Side-chain changes in a minibinder against a Vibrionaceae signal peptide protein

The starting design was a 73-residue minibinder that laid one strand and one helix against its target, a signal peptide protein from Vibrionaceae. All structures and binding outcomes described here were computed, not measured.

Target sequence: MSKYIISLLLLLIANSSFAAEEVHNDWVINTDQSDYFYAATVNNSGHVFGKYCYFDSEQCLYLVGIDITCTKGNEYPILINSDPGASSQILYCGDKVGNQNVLVFNDFDKIDNLAKEGKTLGIAIPMESGKFKVSRFSLSGSTYSIQKMTAEAEKKLSTVDSEFL

Starting binder: MTEEELFEEAYQIAGYLDGNVEVYDQEYSSSEDRVTLYLEDEDGNKYKLIVSVLEEDPDSALLSYKVEDEDEN

The two are predicted to dock like this:
Amino acid sequence: MSKYIISLLLLLIANSSFAAEEVHNDWVINTDQSDYFYAATVNNSGHVFGKYCYFDSEQCLYLVGIDITCTKGNEYPILINSDPGASSQILYCGDKVGNQNVLVFNDFDKIDNLAKEGKTLGIAIPMESGKFKVSRFSLSGSTYSIQKMTAEAEKKLSTVDSEFL
Amino acid sequence: MTEEELFEEAYQIAGYLDGNVEVYDQEYSSSEDRVTLYLEDEDGNKYKLIVSVLEEDPDSALLSYKVEDEDEN
């Protein structure tokens, strides 16, 4: 009796363990890391947009990578074009990853709402003298992916009443 | 970029430069990959915003813009 019960439990546990990584439409969910979880999309220009939840700081951020360099800590007024409409926000320049800086959305609540509405998110970033760099991201699968990643991050933060400060 | 997409970006750039302008005419040139917005500010000054595609990827572009007085004929 105990041999058959143990064998069935091991099969069920093994099957559930691979659900930590997932693709949903155009979005990727990764809950397989110790330092942070993420839900993100990569467009056909190789640019990245997503929500990243870091466990050391107990903070989630929206990040974008579009192959630019900048001075860490500088702020850039940007234009957002989304299905609900046009809006503006500030990005601040974060750390480099490779040769490129990661840019951080300063108004978390605004971008958190925009990332879960409509079909596309467009960003226009002012560049040097008379130029804008534009990039477009699919929001197909964004709501499920962001919500699932956030829920898994909350489960990991078992001792804190305020999960994302 | 489609004509529609380029106009969308140009309208946003116009609002970025001056939040109180109205577009009273517009042009598209497919051969030059360019749009022109004809703008009027609150004081009645007329000028144009010219937006061109310099570089393009499937989901990204580099745009150039220039502001010119209407009287540059």
């Amino acid at each position: 009796m105990s041999k058959y019960i143990i064998s069935l439990l091991l099969l069920l546990i093994a099957n559930s363990s691979f659900a930590a990584e997932e693709v949903h439409n155009d979005w990727v969910i990764n809950t397989d890391q110790s330092d942070y979880f993420y839900a993100a999309t990569v467009n056909n220009s190789g640019h990245v947009f997503g929500k990243y939840c870091y466990f050391d700081s107990e903070q989630c951020l929206y990040l974008v990578g579009i192959d630019i360099t900048c001075t860490k800590g500088n702020e850039y007024p940007i234009l957002i074009n989304s299905d609900p409409g046009a809006s503006s926000q500030i990005l601040y320049c974060g750390d480099k990853v490779g040769n490129q800086n990661v840019l951080v959305f300063n108004d978390f609540d605004k971008i958190d709402n925009l990332a879960k509405e409509g079909k596309t998110l467009g960003i226009a970033i002012p560049m040097e003298s008379g130029k804008f760099k534009v990039s477009r991201f699919s929001l197909s699968g964004s709501t499920y992916s962001i919500q699932k990643m956030t829920a898994e991050a909350e489960k990991k933060l078992s001792t804190v009443d305020s999960e994302f400060l | 970029m489609t004509e529609e997409e380029l106009f969308e970006e140009a309208y946003q750039i116009a609002g970025y430069l001056d939040g109180n302008v109205e577009v009273y005419d517009q042009e598209y040139s497919s051969s030059e990959d360019r749009v022109t917005l004809y703008l009027e500010d609150e004081d009645g000054n007329k000028y144009k915003l010219i937006v061109s595609v310099l570089e393009e990827d499937p989901d990204s572009a580099l745009l150039s813009y220039k502001v010119e007085d209407e009287d540059e004929n």

The binder's fourth strand paired with the target, with Ala61, Leu63 and Tyr65 making backbone hydrogen bonds to target Val134, Phe132 and Gly130, respectively. Just before that strand, binder Asp59 met target Asn43, Asn44, Ser45 and Arg136. On the binder's first helix, Glu9 formed a salt bridge with target Arg136, while Gln12, Ile13 and Tyr16 together covered target Leu79 and Phe132. Each mutant was made from, and compared with, the best design so far, called the baseline.

1. M1E, E5A and L63M together seemed to leave predicted affinity much lower. At the binder's tip, Glu1 traded contact with target Val134 for a salt bridge to Arg136, which helix residue Ala5 now only grazed. Met63 kept its strand pairing and leaned on target Phe132, but binder Tyr16 lost that ring. The new contacts evidently did not offset the losses.

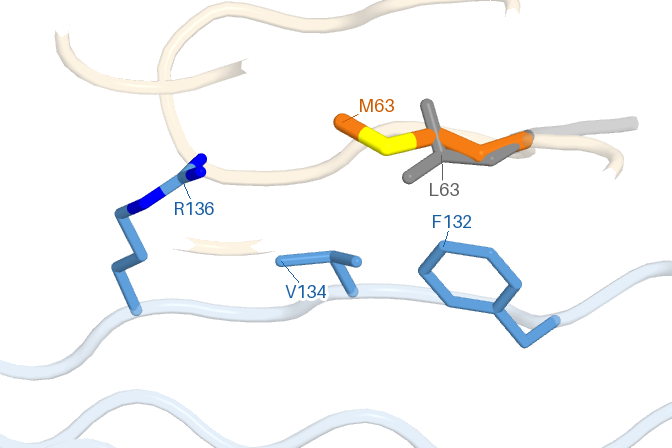
L63M near target Phe132, Val134 and Arg136, with the old side chain gray, the new one orange and target residues blue. Each close-up shows one of several predicted models, with close polar atoms joined by dashes; the text goes by what most predictions agree on, which may be fewer bonds.

2. The predicted effect of L62F on binding was detrimental. On the pairing strand, Leu62 had rested against target Lys131 and Lys133, whereas Phe62 reached only Lys133. Lysine has a hydrocarbon stem, and leucine may have fitted between the two stems better than a flat ring.

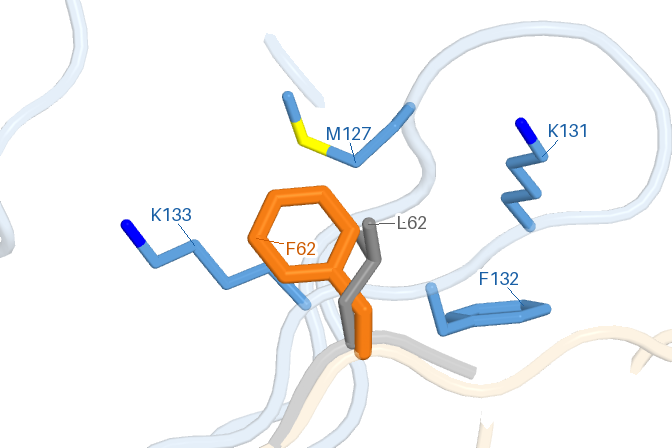
L62F with target Met127, Lys131, Phe132 and Lys133.

3. With Q12Y, D59Q and A61I, the predicted interface was far worse than the baseline's. No reliable placement emerged, so the new contacts were unknown. The mutant enlarged residues in the helix, loop and strand at once, including Asp59, which had hydrogen-bonded to target Asn44.

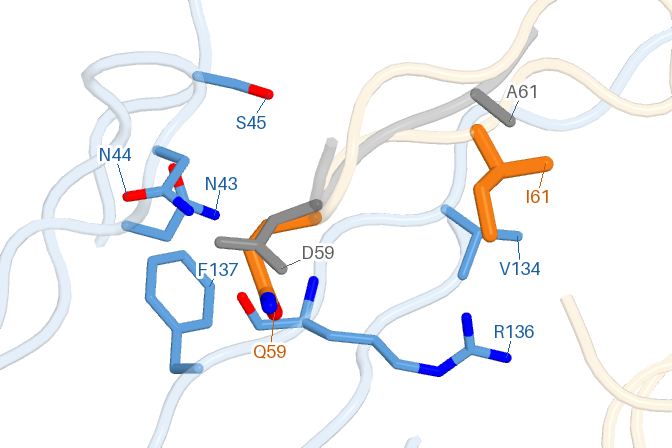
D59Q and A61I with target Asn43, Asn44, Ser45, Val134 and Arg136.

4. Judged against the baseline, the mutant with Y16F, P58E and D69E had a modelled hold neither firmer nor looser. Phe16 kept target Leu79 and Phe132 and added Pro77. In the loop, Glu58 touched target Asn44 as proline had, and position 69 stayed clear of the interface. The baseline was retained.

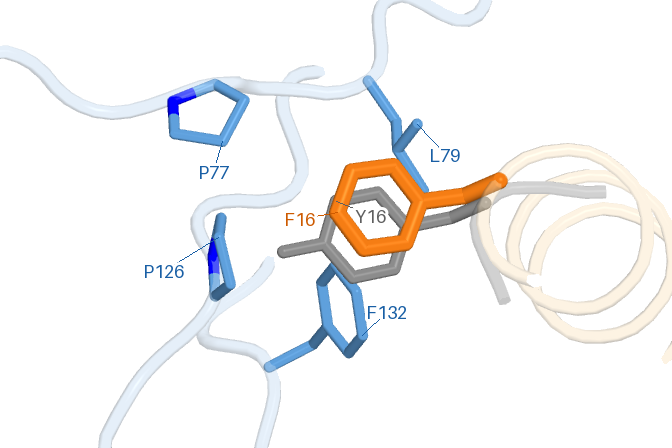
Y16F with target Pro77, Leu79, Pro126 and Phe132.

5. The binder bearing Y16F, P58A and Y65L was predicted to stick less well than the baseline. Ala58 still touched target Asn44, and Leu65 kept its backbone bond to target Gly130 but no longer lay against it. Binder Phe16 and Ile13 both lost target Phe132, suggesting that the hydrophobic cluster had shifted.

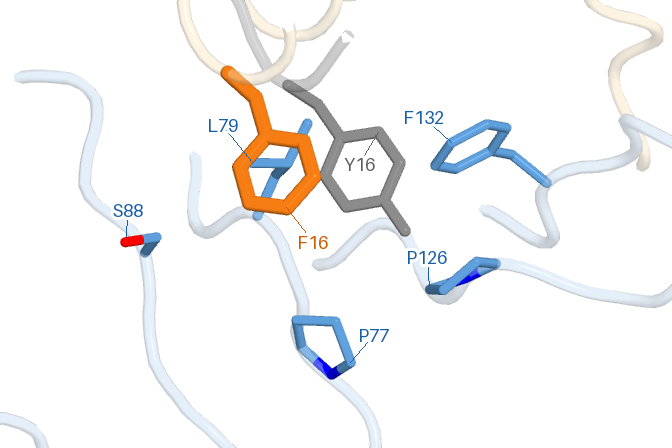
Y16F with target Pro77, Leu79, Ser88, Pro126 and Phe132.

6. Y16F alone appeared to leave predicted affinity about where it was. The ring still covered target Leu79 and Phe132, so the hydroxyl seemed dispensable. This pointed to P58A, Y65L or the combination as the source of the previous loss.

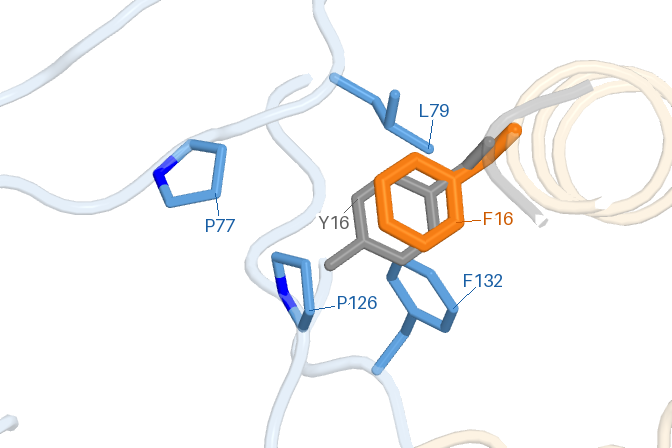
Y16F beside target Pro77, Leu79, Pro126 and Phe132.

7. The computed effect of Q26E was essentially neutral. Neither side chain, on the binder's first strand, made lasting contact with the target. The hydrogen bond from binder Glu8 to target Asn81 disappeared, which suggested that it contributed little.

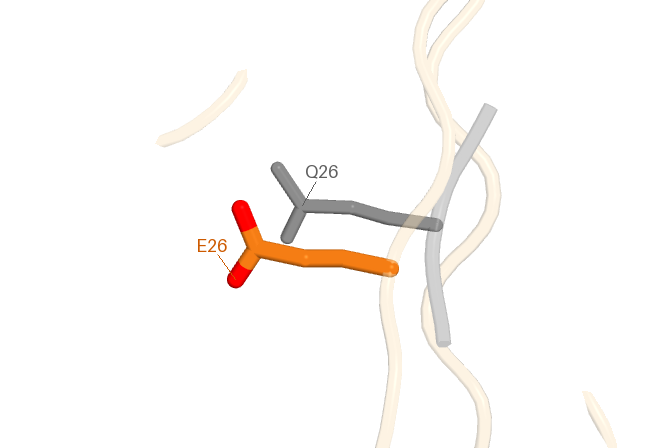
Q26E, with no target residue near enough to draw.

8. For E5F, E9Q and L63A, the predicted interface fell far below the baseline's, and the binder could not be placed with confidence. Two acids near target Arg136 were gone, as was most of the side chain that had covered target Val134. Lost charge pairing or lost packing could each have been responsible.

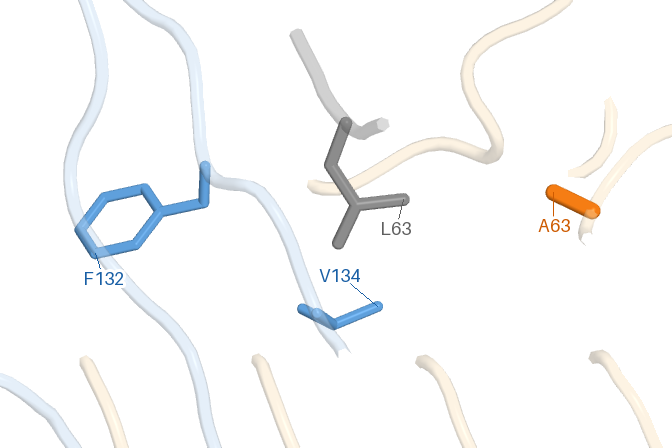
L63A, overlaid on the baseline's pose, with target Phe132 and Val134.

9. The mutant with Q12M, D59F and A61Y had a much looser modelled hold, with no dependable binding arrangement. It altered the same positions as the third mutant. Phenylalanine could not supply Asp59's side-chain hydrogen bonds, and tyrosine may have crowded the strand near target Val134, but neither was tested alone.

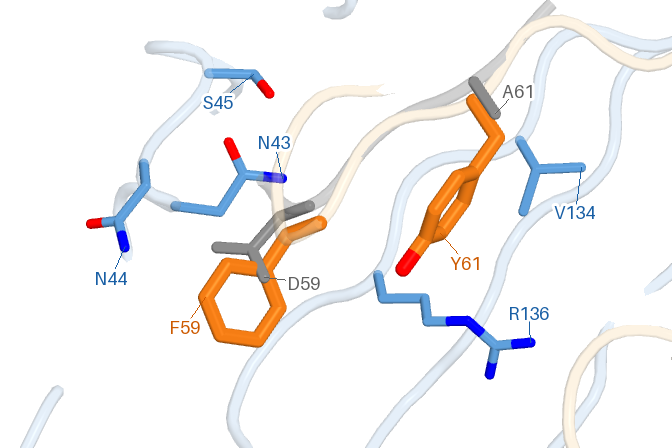
D59F and A61Y with target Asn43, Asn44, Ser45, Val134 and Arg136.

10. The binder bearing E5R, P58D and A61L was expected to stick less well than the baseline. Arg5 put a positive charge beside target Arg136, a likely repulsion. Leu61 added contact with target Val134 and Asp58 stayed against Asn44, but binder Asp59 lost a hydrogen bond to Asn44 and Leu62 left target Lys131.

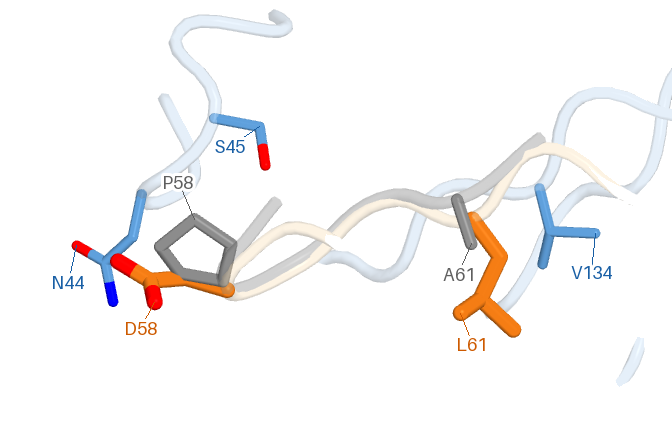
A61L and P58D with target Asn44, Ser45 and Val134.

11. E8Q, E9I and D59Y seemed to leave predicted affinity far lower, and no trustworthy complex resulted. All three removed acids, which had engaged target Asn81, Arg136 and Asn44, respectively. Their separate costs could not be told apart.

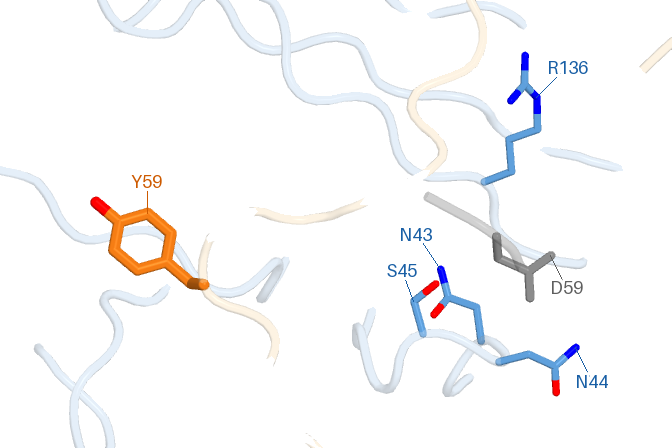
D59Y, overlaid on the baseline's pose, with target Asn43, Asn44, Ser45 and Arg136.

12. The predicted effect of L63I was about neutral. Isoleucine preserved the backbone bond to target Phe132 and the contact with Val134, and also leaned on Phe132. A branched hydrophobic side chain of the same size apparently served equally well, and leucine stayed.

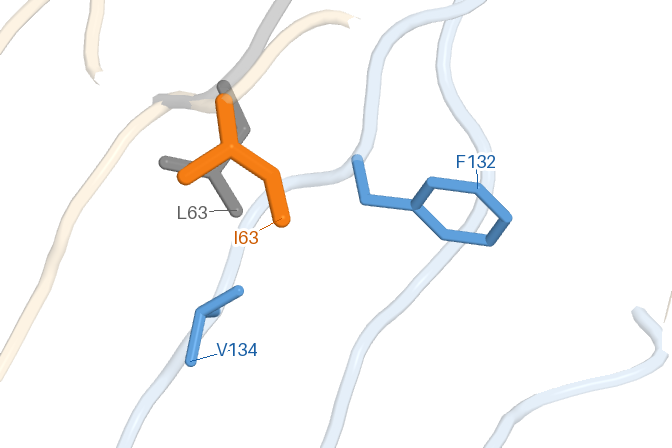
L63I with target Phe132 and Val134.

13. With D57L, D59Y and L62I, the predicted interface was much worse than the baseline's. Leu57, like the aspartate before it, only brushed target Ser45. Tyr59 kept its backbone bond to target Arg136 but lost the hydrogen bonds to Asn44 and Ser45. Ile62, like Phe62 earlier, missed target Lys131. Both loop and strand had probably weakened.

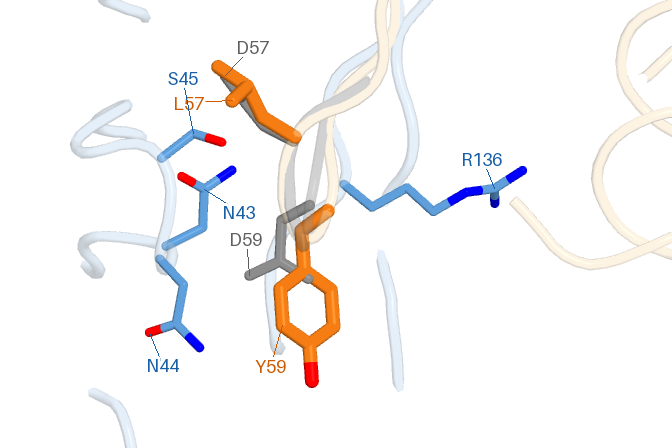
D59Y and D57L with target Asn43, Asn44, Ser45 and Arg136.

14. Judged against the baseline, the E9D mutant's modelled hold was firmer. Asp9 kept the contact with target Val134 and the salt bridge to Arg136. That arginine also gained a salt bridge from binder Glu8 and a hydrogen bond from the backbone of Glu5. The shorter acid may have let the helix settle more closely around it. This mutant became the baseline.

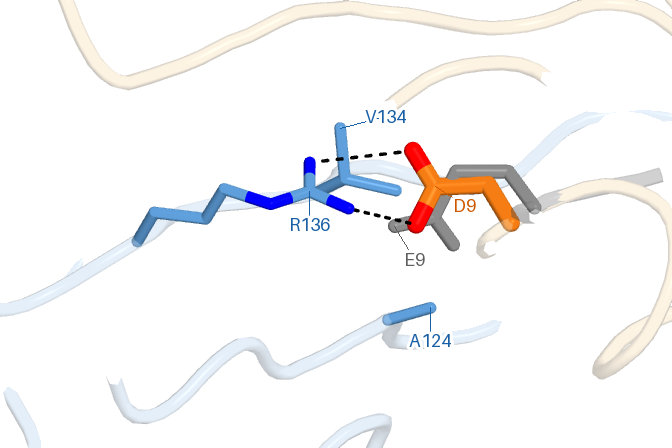
E9D with target Ala124, Val134 and Arg136.

15. The binder bearing E8R, L54F and L63I was predicted to stick far less well than the new baseline. Arg8 lost the bonds to target Arg136 and Asn81, though binder Glu5 picked up a salt bridge to Arg136. Phe54, on the third strand, scarcely reached target Lys131, and binder Leu62 lost it too. Ile63 sat as it had when tolerated alone, making the other two substitutions likelier causes.

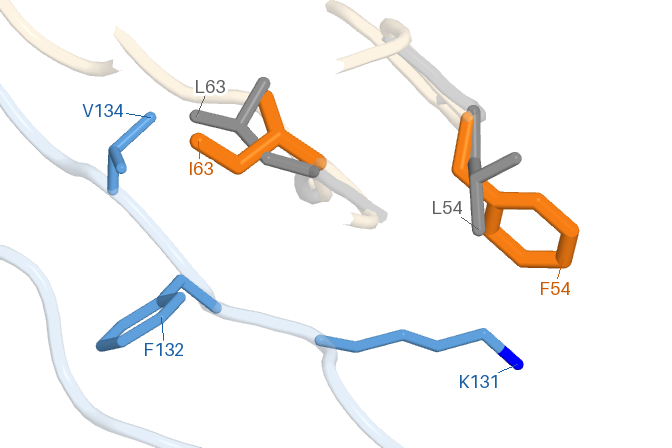
L63I and L54F with target Lys131, Phe132 and Val134.

16. D9E, Q12F and P58E appeared to leave predicted affinity lower. Phe12 lay against target Ile78, Leu79, Ala124 and Phe132, and Glu58 hydrogen-bonded to target Asn44. However, binder Glu5, Glu8 and Glu9 all lost their grip on target Arg136. Extra hydrophobic contact apparently did not make up for that.

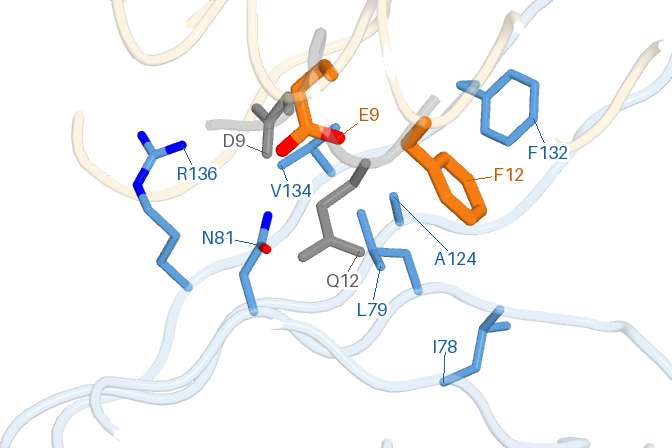
Q12F and D9E with target Ile78, Leu79, Asn81, Ala124, Phe132, Val134 and Arg136.

17. The computed effect of Y65R was strongly detrimental, leaving the binder's position uncertain. Tyr65 had covered target Gly130 and Phe132 at the end of the paired strand. A flexible, charged side chain probably replaced that ring poorly, particularly near target Lys131.

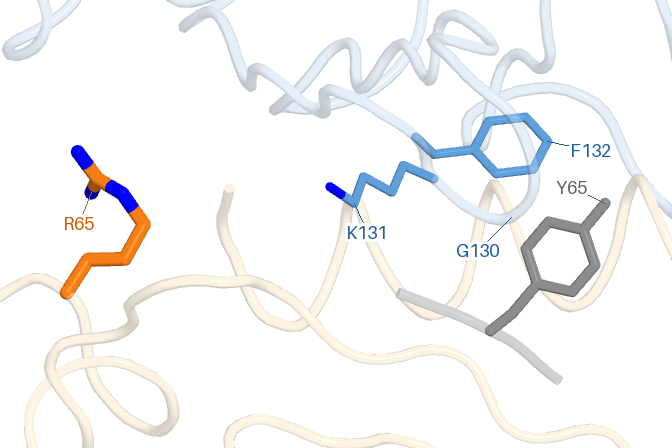
Y65R, overlaid on the baseline's pose, with target Gly130, Lys131 and Phe132.

18. For E5D, E8D and D59E, the predicted interface was far worse than the baseline's, although every charge was conserved. Asp5 gained a salt bridge to target Arg136, but the shorter Asp8 hardly reached Arg136 or Asn81. The longer Glu59 lost its bond to target Ser45 and one of those to Asn44. Reach seemed to matter as well as charge.

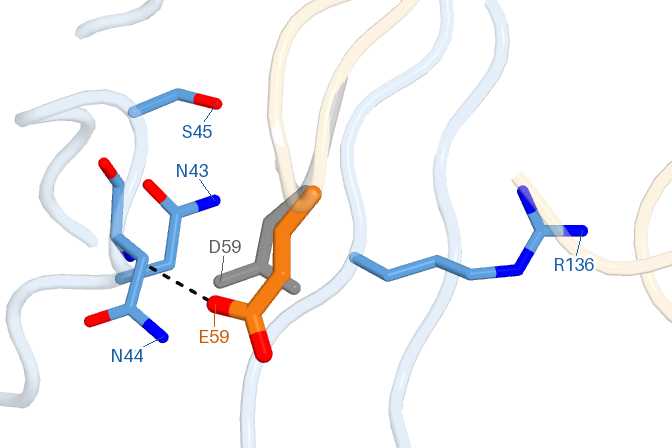
D59E with target Asn43, Asn44, Ser45 and Arg136.

19. The mutant with F7K, Q12G and L54V had a firmer modelled hold than the baseline and was carried forward. Position 7 remained off the interface, Val54 withdrew from target Lys131, and Gly12 gave up glutamine's contacts with target Ile80 and Asn81, only skimming Leu79. Binder Asp9 now hydrogen-bonded to Asn81 in place of Glu8, and Pro58 took over the backbone bonding to target Ser45. Removing bulk may have let the helix reseat, but the contacts did not clearly explain the gain or single out a substitution.

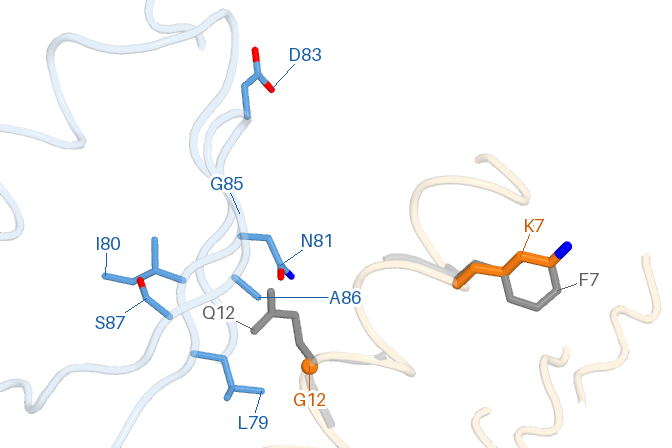
Q12G and F7K with target Leu79, Ile80, Asn81, Asp83, Gly85, Ala86 and Ser87.

That last mutant was the best design overall. It carried F7K, E9D, Q12G and L54V, and was predicted to bind better than the starting design, with a confidently modelled interface.

Final binder: MTEEELKEDAYGIAGYLDGNVEVYDQEYSSSEDRVTLYLEDEDGNKYKLIVSVVEEDPDSALLSYKVEDEDEN

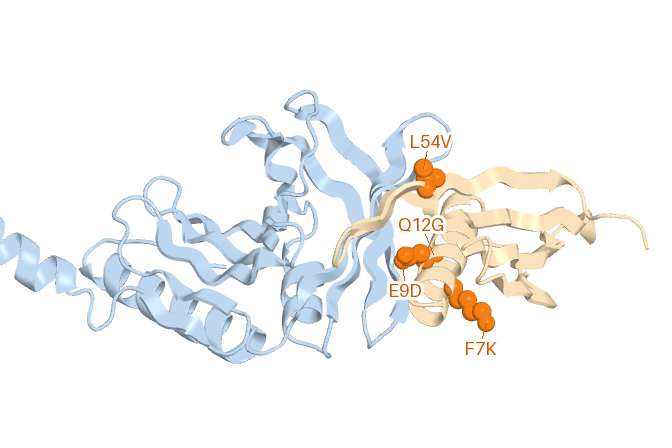
The final complex, with the target pale blue, the binder pale orange and side chains that differ from the start as orange spheres.

The predictions favored a binder strand paired with target Gly130, Phe132 and Val134, carrying a small Ala61, Leu62 against the two lysines, leucine or isoleucine at 63, and Tyr65. Alongside it, binder Ile13 and an aromatic ring at 16 covered the target's Leu79 and Phe132 patch. They also favored acids of suitable length: Glu8 and Asp9 at target Arg136, with Glu5 close by, and Asp59 at target Asn44. Every mutant that replaced Asp59 fared much worse, though each had other changes too.

The clearest substitutions to avoid were Y65R and L62F. On the weaker evidence of combined substitutions, the predictions also disfavored positive charge near target Arg136, removal of the acids around it, and bulky side chains at binder positions 12 and 61.